Biochemist: What is the target, and where does the binder sit on it?

Structural biologist: It is the bacterial protein BolA. The binder, a nanobody, sits on a helical surface and the loop and strand beside it. All structures and outcomes here come from computational prediction, not from measurement.

Biochemist: These are the sequences, each numbered sequentially rather than by an antibody scheme.

Target: MQVENVKALIDQAIAGCDVEVTIDGSHVHLIVVSKAFEGLNAVKRQQLVYGALNDVIASGEIHAVHMKTYTPAERPSQA

Starting nanobody: QVQLVESGGGSVQAGGSLRLSCAASGYTSNINLMAWFRQAPGKGDERVAVINLFNGITNYADSVKGRFTISQDNAKNTVYLQMNSLKPEDTALYYCASISVLPSGEFEHNWGQGTQVTVSS

The first design is L33S/F107L. How does it fare?

Structural biologist: It is a poorer predicted binder. In the parent sequence, meaning the best so far, the nanobody's CDR1 residue Leu33 rests on target Asn54 and Ile57. Its CDR3 residue Phe107 lies against target Tyr50, Ile57 and Ile62 through Val65, with a backbone hydrogen bond to His63. Both substitutions remove nonpolar surface, but the variant has no reliable docked position, so the changes in contacts are unknown.

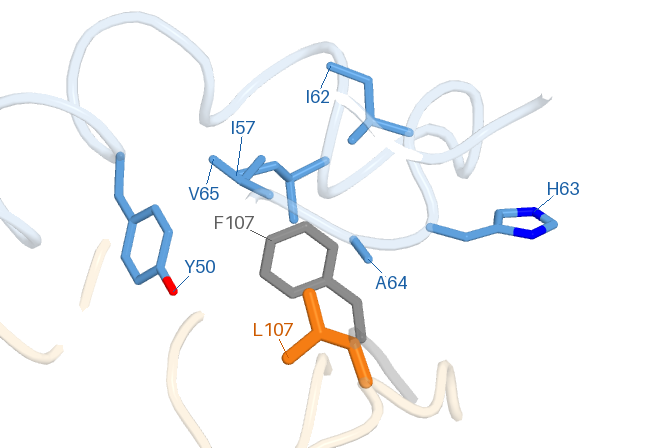
F107L overlaid on the parent's pose near target Tyr50, Ile57 and Ile62, with the old side chain gray, the new one orange and target residues blue. Throughout, dashed lines are the polar contacts of just the one model drawn; the discussion ignores those that don't recur across predictions.

Biochemist: What about G105I/H109S?

Structural biologist: It ranks lower. In CDR3, Gly105 makes a backbone hydrogen bond with target Val65, and His109 hydrogen-bonds to the backbone of target Ile57 and Ala58. Serine may be too short to reach, or branched isoleucine may strain the loop. The placement is too uncertain to tell.

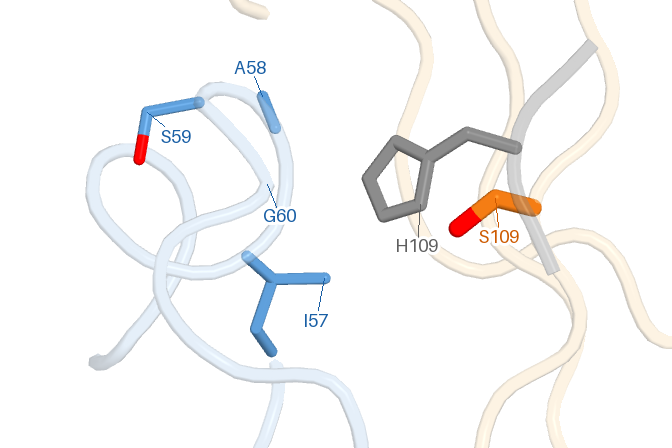
H109S beside target Ile57, Ala58, Ser59 and Gly60.

Biochemist: And L33I/F107I?

Structural biologist: Predicted binding is weaker, with no dependable pose. Both nanobody positions stay hydrophobic, so greasiness alone seems insufficient. Isoleucine branches next to the backbone and cannot offer target Tyr50 a flat ring, although either substitution could be responsible.

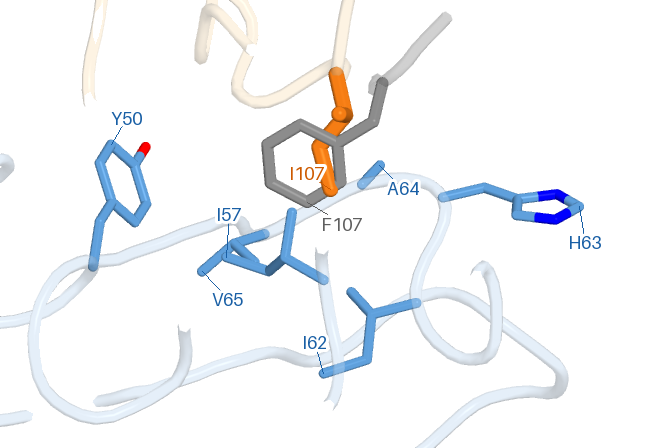
F107I among target Tyr50, Ile57, Ile62 and Val65.

Biochemist: How does V50L/F107S do?

Structural biologist: The pair is predicted to impair binding. The nanobody's Val50, in CDR2, touches target Ala58, where leucine might crowd it, while serine at 107 would leave a largely nonpolar patch uncovered. Both are guesses, since the complex cannot be modelled confidently.

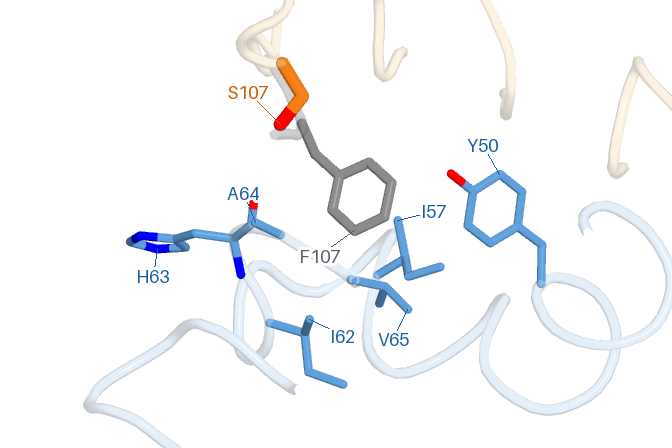
F107S overlaid on the parent's pose near target Tyr50, Ile57 and Ile62.

Biochemist: What happens with S104T/F107I?

Structural biologist: This design ranks lower, and its docking is unresolved. The nanobody's Ser104, in CDR3, only grazes target His66, so losing the extensively packed Phe107 ring is the likelier cause. The starting sequence remains the parent.

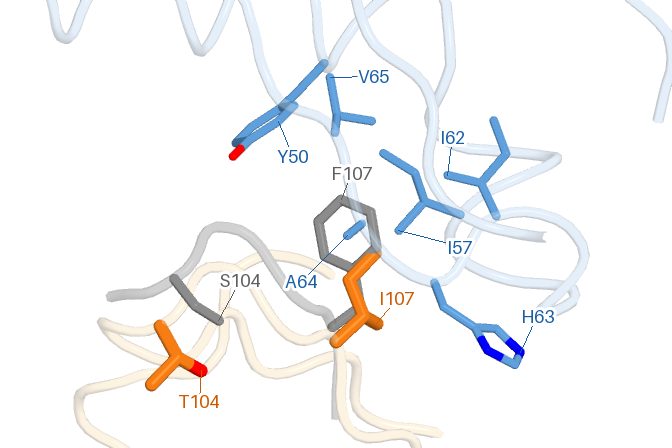
S104T/F107I overlaid on the parent's pose near target Tyr50, Ile57 and His63.

Biochemist: What does N55V do?

Structural biologist: It gives a better predicted binder. Asn55 in CDR2 hardly meets target Gln47, whereas valine packs against it, presumably suiting the nonpolar stem of that side chain. Nearby, the nanobody's Val50 gains contact with target Asn54, and its Ile57 settles on target Gly51 and forms a backbone hydrogen bond to Asn54. CDR2 appears to sit more snugly on the helix. N55V enters the parent sequence.

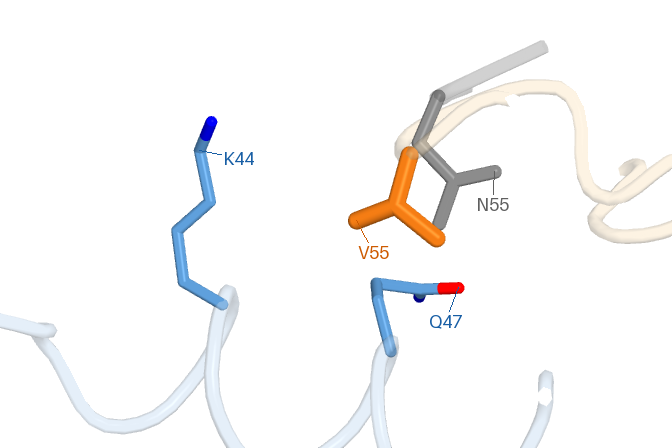
N55V beside target Lys44 and Gln47.

Biochemist: What about I57M/G105Y?

Structural biologist: Predicted binding is stronger. The nanobody's Met57 keeps the contacts with target Gly51 and Asn54, and its longer, flexible side chain also reaches target Ala13 and Ala52. Its Asn52 now rests on target Gly51 too. In CDR3, Tyr105 trades the glycine's backbone bond to target Val65 for packing on His66, so bulk itself is tolerated there. The credit cannot be divided, and both substitutions are carried forward.

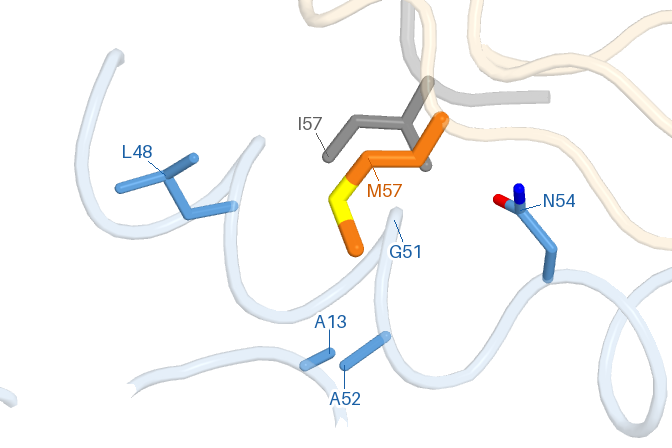
I57M near target Ala13, Gly51, Ala52 and Asn54.

Biochemist: And I51L/N52K?

Structural biologist: It ranks far lower, with no trustworthy pose. In CDR2, Ile51 only brushes target Asn54, but Asn52 hydrogen-bonds to both the side chain and backbone of target Gln47 while lying against Gly51. A long, charged lysine probably cannot reproduce that compact arrangement, though leucine could also disturb the loop.

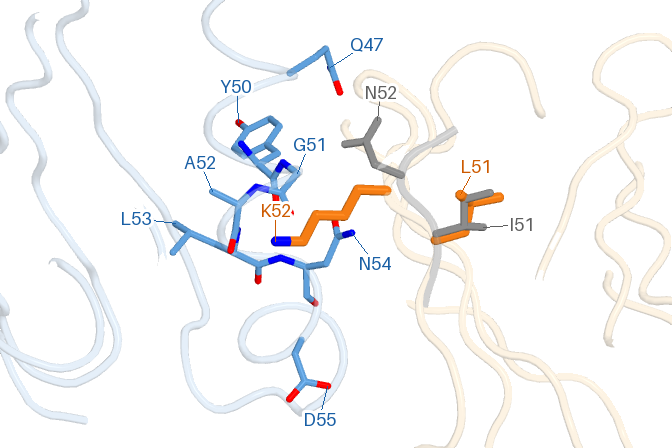
I51L/N52K overlaid on the parent's pose near target Gln47, Gly51 and Asn54.

Biochemist: How does A35E/V55P fare?

Structural biologist: It is a much poorer predicted binder. The nanobody's Val55 by now packs on target Gln47 and Leu48, and proline keeps only Leu48. Glu35 in CDR1, like the alanine, scarcely reaches target Ala58. Elsewhere, the nanobody's Asn32 loses its hydrogen bond to target Gln47, and its Val50 leaves target Asn54 and Ala58. New packing on target Lys44, Ile57 and Ala58 by other residues does not compensate. Proline may distort CDR2, or the glutamate's charge may be poorly accommodated.

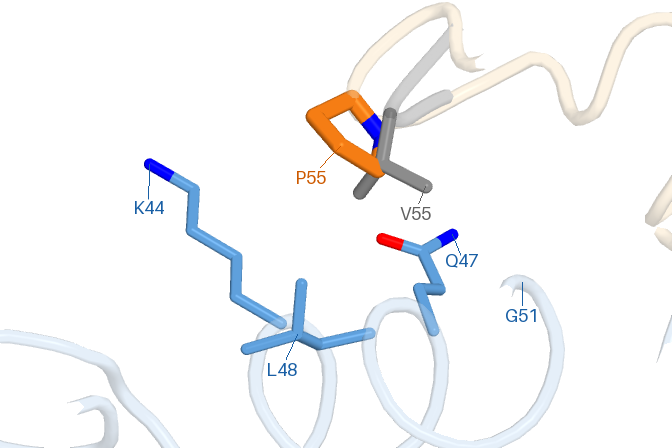
V55P near target Lys44, Gln47, Leu48 and Gly51.

Biochemist: What comes of E106S/F107G?

Structural biologist: Predicted binding is far weaker, and no convincing complex emerges. The nanobody's Glu106 only skims target His27, His63 and Ala64 in this parent. Glycine at 107 removes the whole ring and makes CDR3 more flexible, which seems the larger loss.

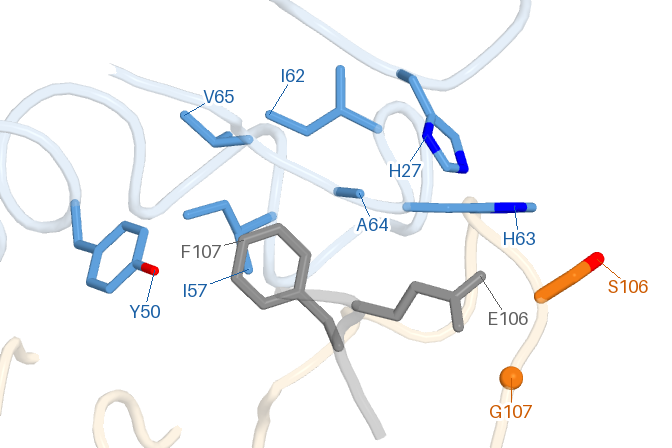
E106S/F107G overlaid on the parent's pose near target His27, Tyr50 and His63.

Biochemist: And L33P/E106W?

Structural biologist: This pair is predicted to be very harmful. Proline replaces the leucine lying on target Asn54 and Ile57 and constrains the CDR1 backbone, while tryptophan puts a large ring where glutamate made only glancing contacts. With the pose in doubt, neither can be singled out.

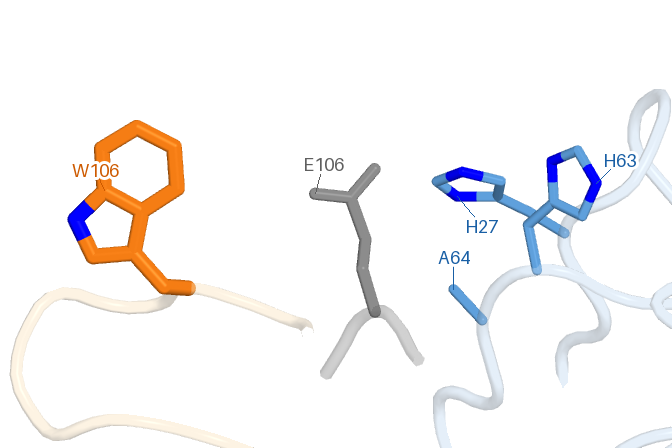
E106W overlaid on the parent's pose near target His27, His63 and Ala64.

Biochemist: What does F107L do by itself?

Structural biologist: It ranks far lower. Leucine keeps the backbone bond to target His63 and still packs on Ile57, Ile62, His63 and Ala64, but it loses Tyr50 and Val65. The nanobody's Ile99 gains contact with target Ile57, and its Tyr105 gains a backbone bond to target Val65, without rescuing the design. Because this substitution stands alone, it shows that the phenylalanine matters, probably because its ring spans the gap between helix and strand.

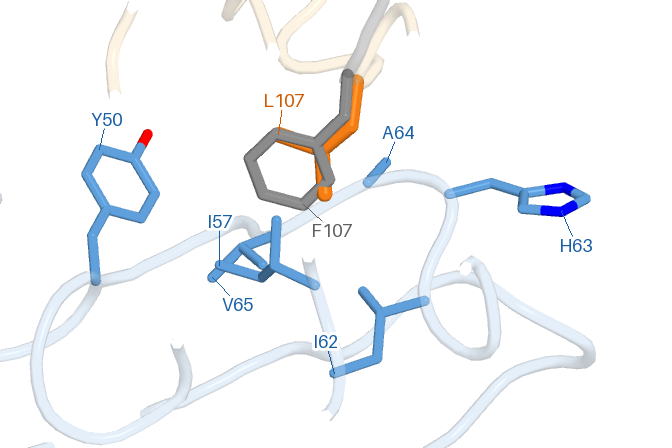
F107L among target Tyr50, Ile57, Ile62, His63, Ala64 and Val65.

Biochemist: What about N32V/N52Y?

Structural biologist: It is predicted to impair binding severely, and the pose is unreliable. Both nanobody asparagines hydrogen-bond to target Gln47, and Asn32 in CDR1 also packs on target Tyr50. Valine's side chain cannot make such a bond, and tyrosine is probably too large for the space Asn52 occupies against target Gly51.

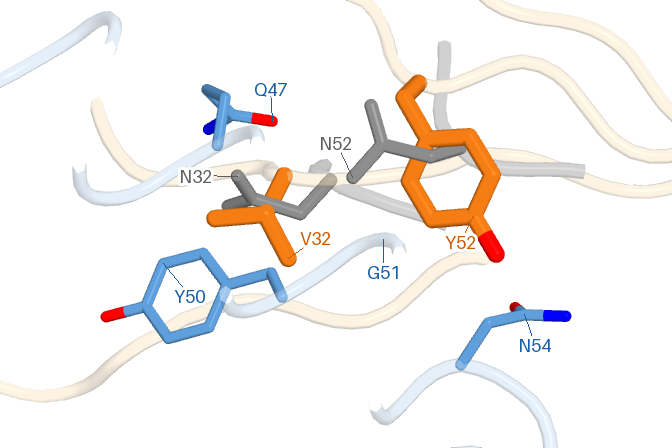
N32V/N52Y near target Gln47, Tyr50, Gly51 and Asn54.

Biochemist: How does F54L/Y105F turn out?

Structural biologist: Predicted binding is much weaker. Leu54 in CDR2 packs on target Gln47, as the phenylalanine does, but the nanobody's Asn52 loses a hydrogen bond to that residue. Phe105 stays on target His66 and adds a backbone bond to Val65. The Phe54 ring may help hold Gln47 in place, though these small contact changes do not fully explain so large a drop.

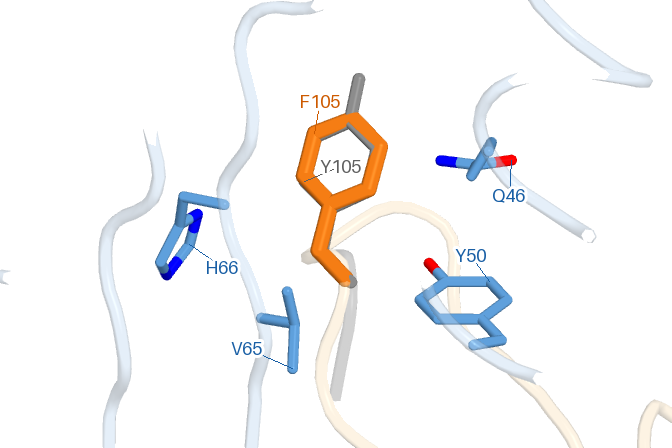
Y105F in the F54L/Y105F design, near target Tyr50, Val65 and His66.

Biochemist: And L33T/Y105F?

Structural biologist: It ranks higher and becomes the parent sequence. The nanobody's Thr33 gives up leucine's packing on target Asn54 and Ile57, retaining just a light touch on Asn54, while its Ile99 in CDR3 gains contact with target Ile57. The smaller threonine may make room for that. Phe105 keeps the packing on target His66 without the hydroxyl. Neither substitution is isolated, but Y105F appearing here points to F54L as the likelier liability in the previous design.

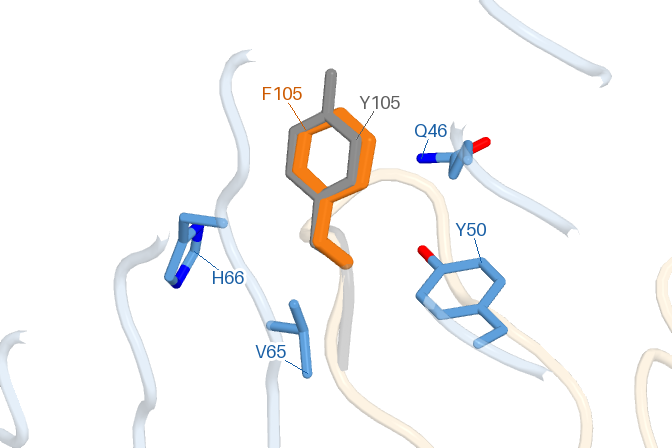
Y105F in the L33T/Y105F design, near target Tyr50, Val65 and His66.

Biochemist: What does I99L do?

Structural biologist: It makes a far poorer predicted binder, with no credible docked arrangement. The nanobody's Ile99 packs on target Ile57 and Ala58. Leucine has the same size but branches farther from the backbone, so shape seems to be what counts, either for that packing or for supporting CDR3.

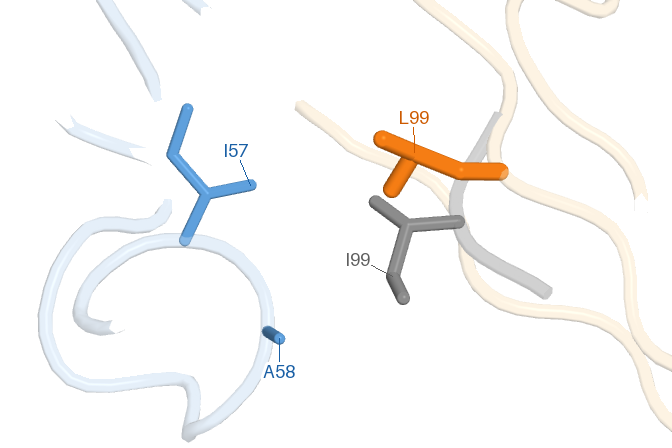
I99L beside target Ile57 and Ala58.

Biochemist: And V101W/F107L?

Structural biologist: It ranks much lower, and its placement is uncertain. The nanobody's Val101, in CDR3, packs on target Tyr50, where tryptophan may be too bulky. But F107L was already very harmful alone in the predictions, so we learn only that tryptophan does not rescue it.

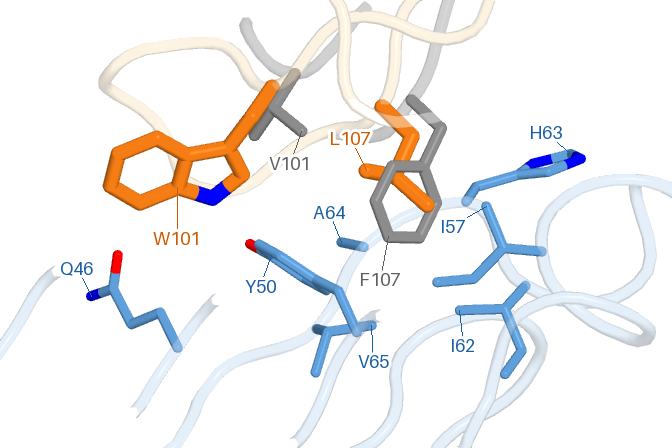
V101W/F107L near target Gln46, Tyr50, Ile57 and Val65.

Biochemist: Which design is best overall?

Structural biologist: The one carrying L33T/N55V/I57M/G105F. It is a far better predicted binder than the starting nanobody, and its interface is modelled with confidence.

Final nanobody: QVQLVESGGGSVQAGGSLRLSCAASGYTSNINTMAWFRQAPGKGDERVAVINLFVGMTNYADSVKGRFTISQDNAKNTVYLQMNSLKPEDTALYYCASISVLPSFEFEHNWGQGTQVTVSS

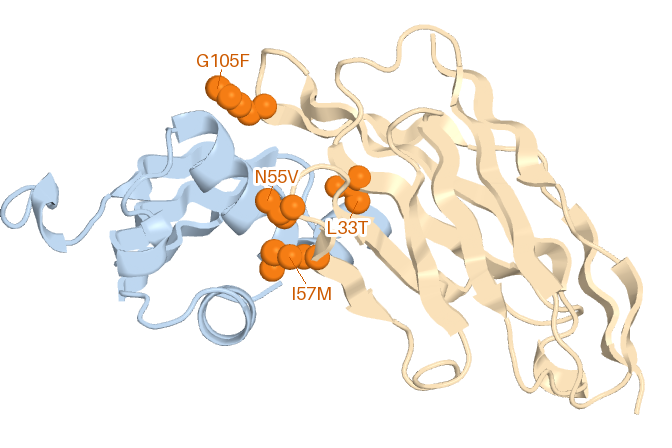
The final complex, with the target pale blue, the nanobody pale orange and the side chains that differ from the start as orange spheres.

Biochemist: So what does this target want from a binder?

Structural biologist: The predictions favor an aromatic ring at nanobody position 107, bridging target Tyr50, Ile57 and the stretch from Ile62 to Val65, with a backbone bond to His63. Around it they favor isoleucine at 99 on target Ile57 and Ala58, and a ring at 105 on target His66. The nanobody's Val101 on target Tyr50, its His109 bonded to the target backbone, and its framework Arg47 in a salt bridge with target Asp55 all persist, though none is tested alone.

Along the helix, the favored arrangement surrounds target Gln47 with hydrogen-bonding asparagines at nanobody positions 32 and 52, phenylalanine at 54, and valine at 55, which also reaches target Leu48. Methionine at 57 covers target Gly51, and a small threonine is accommodated at 33.

The clearest things to avoid are a smaller, nonaromatic side chain at 107 and leucine at 99. Paired substitutions also warn, less firmly, against long or bulky residues at 52, leucine at 54, and proline at 33 or 55. The predictions reward hydrophobic side chains of the right shape, with the hydrogen bonds to target Gln47 left intact.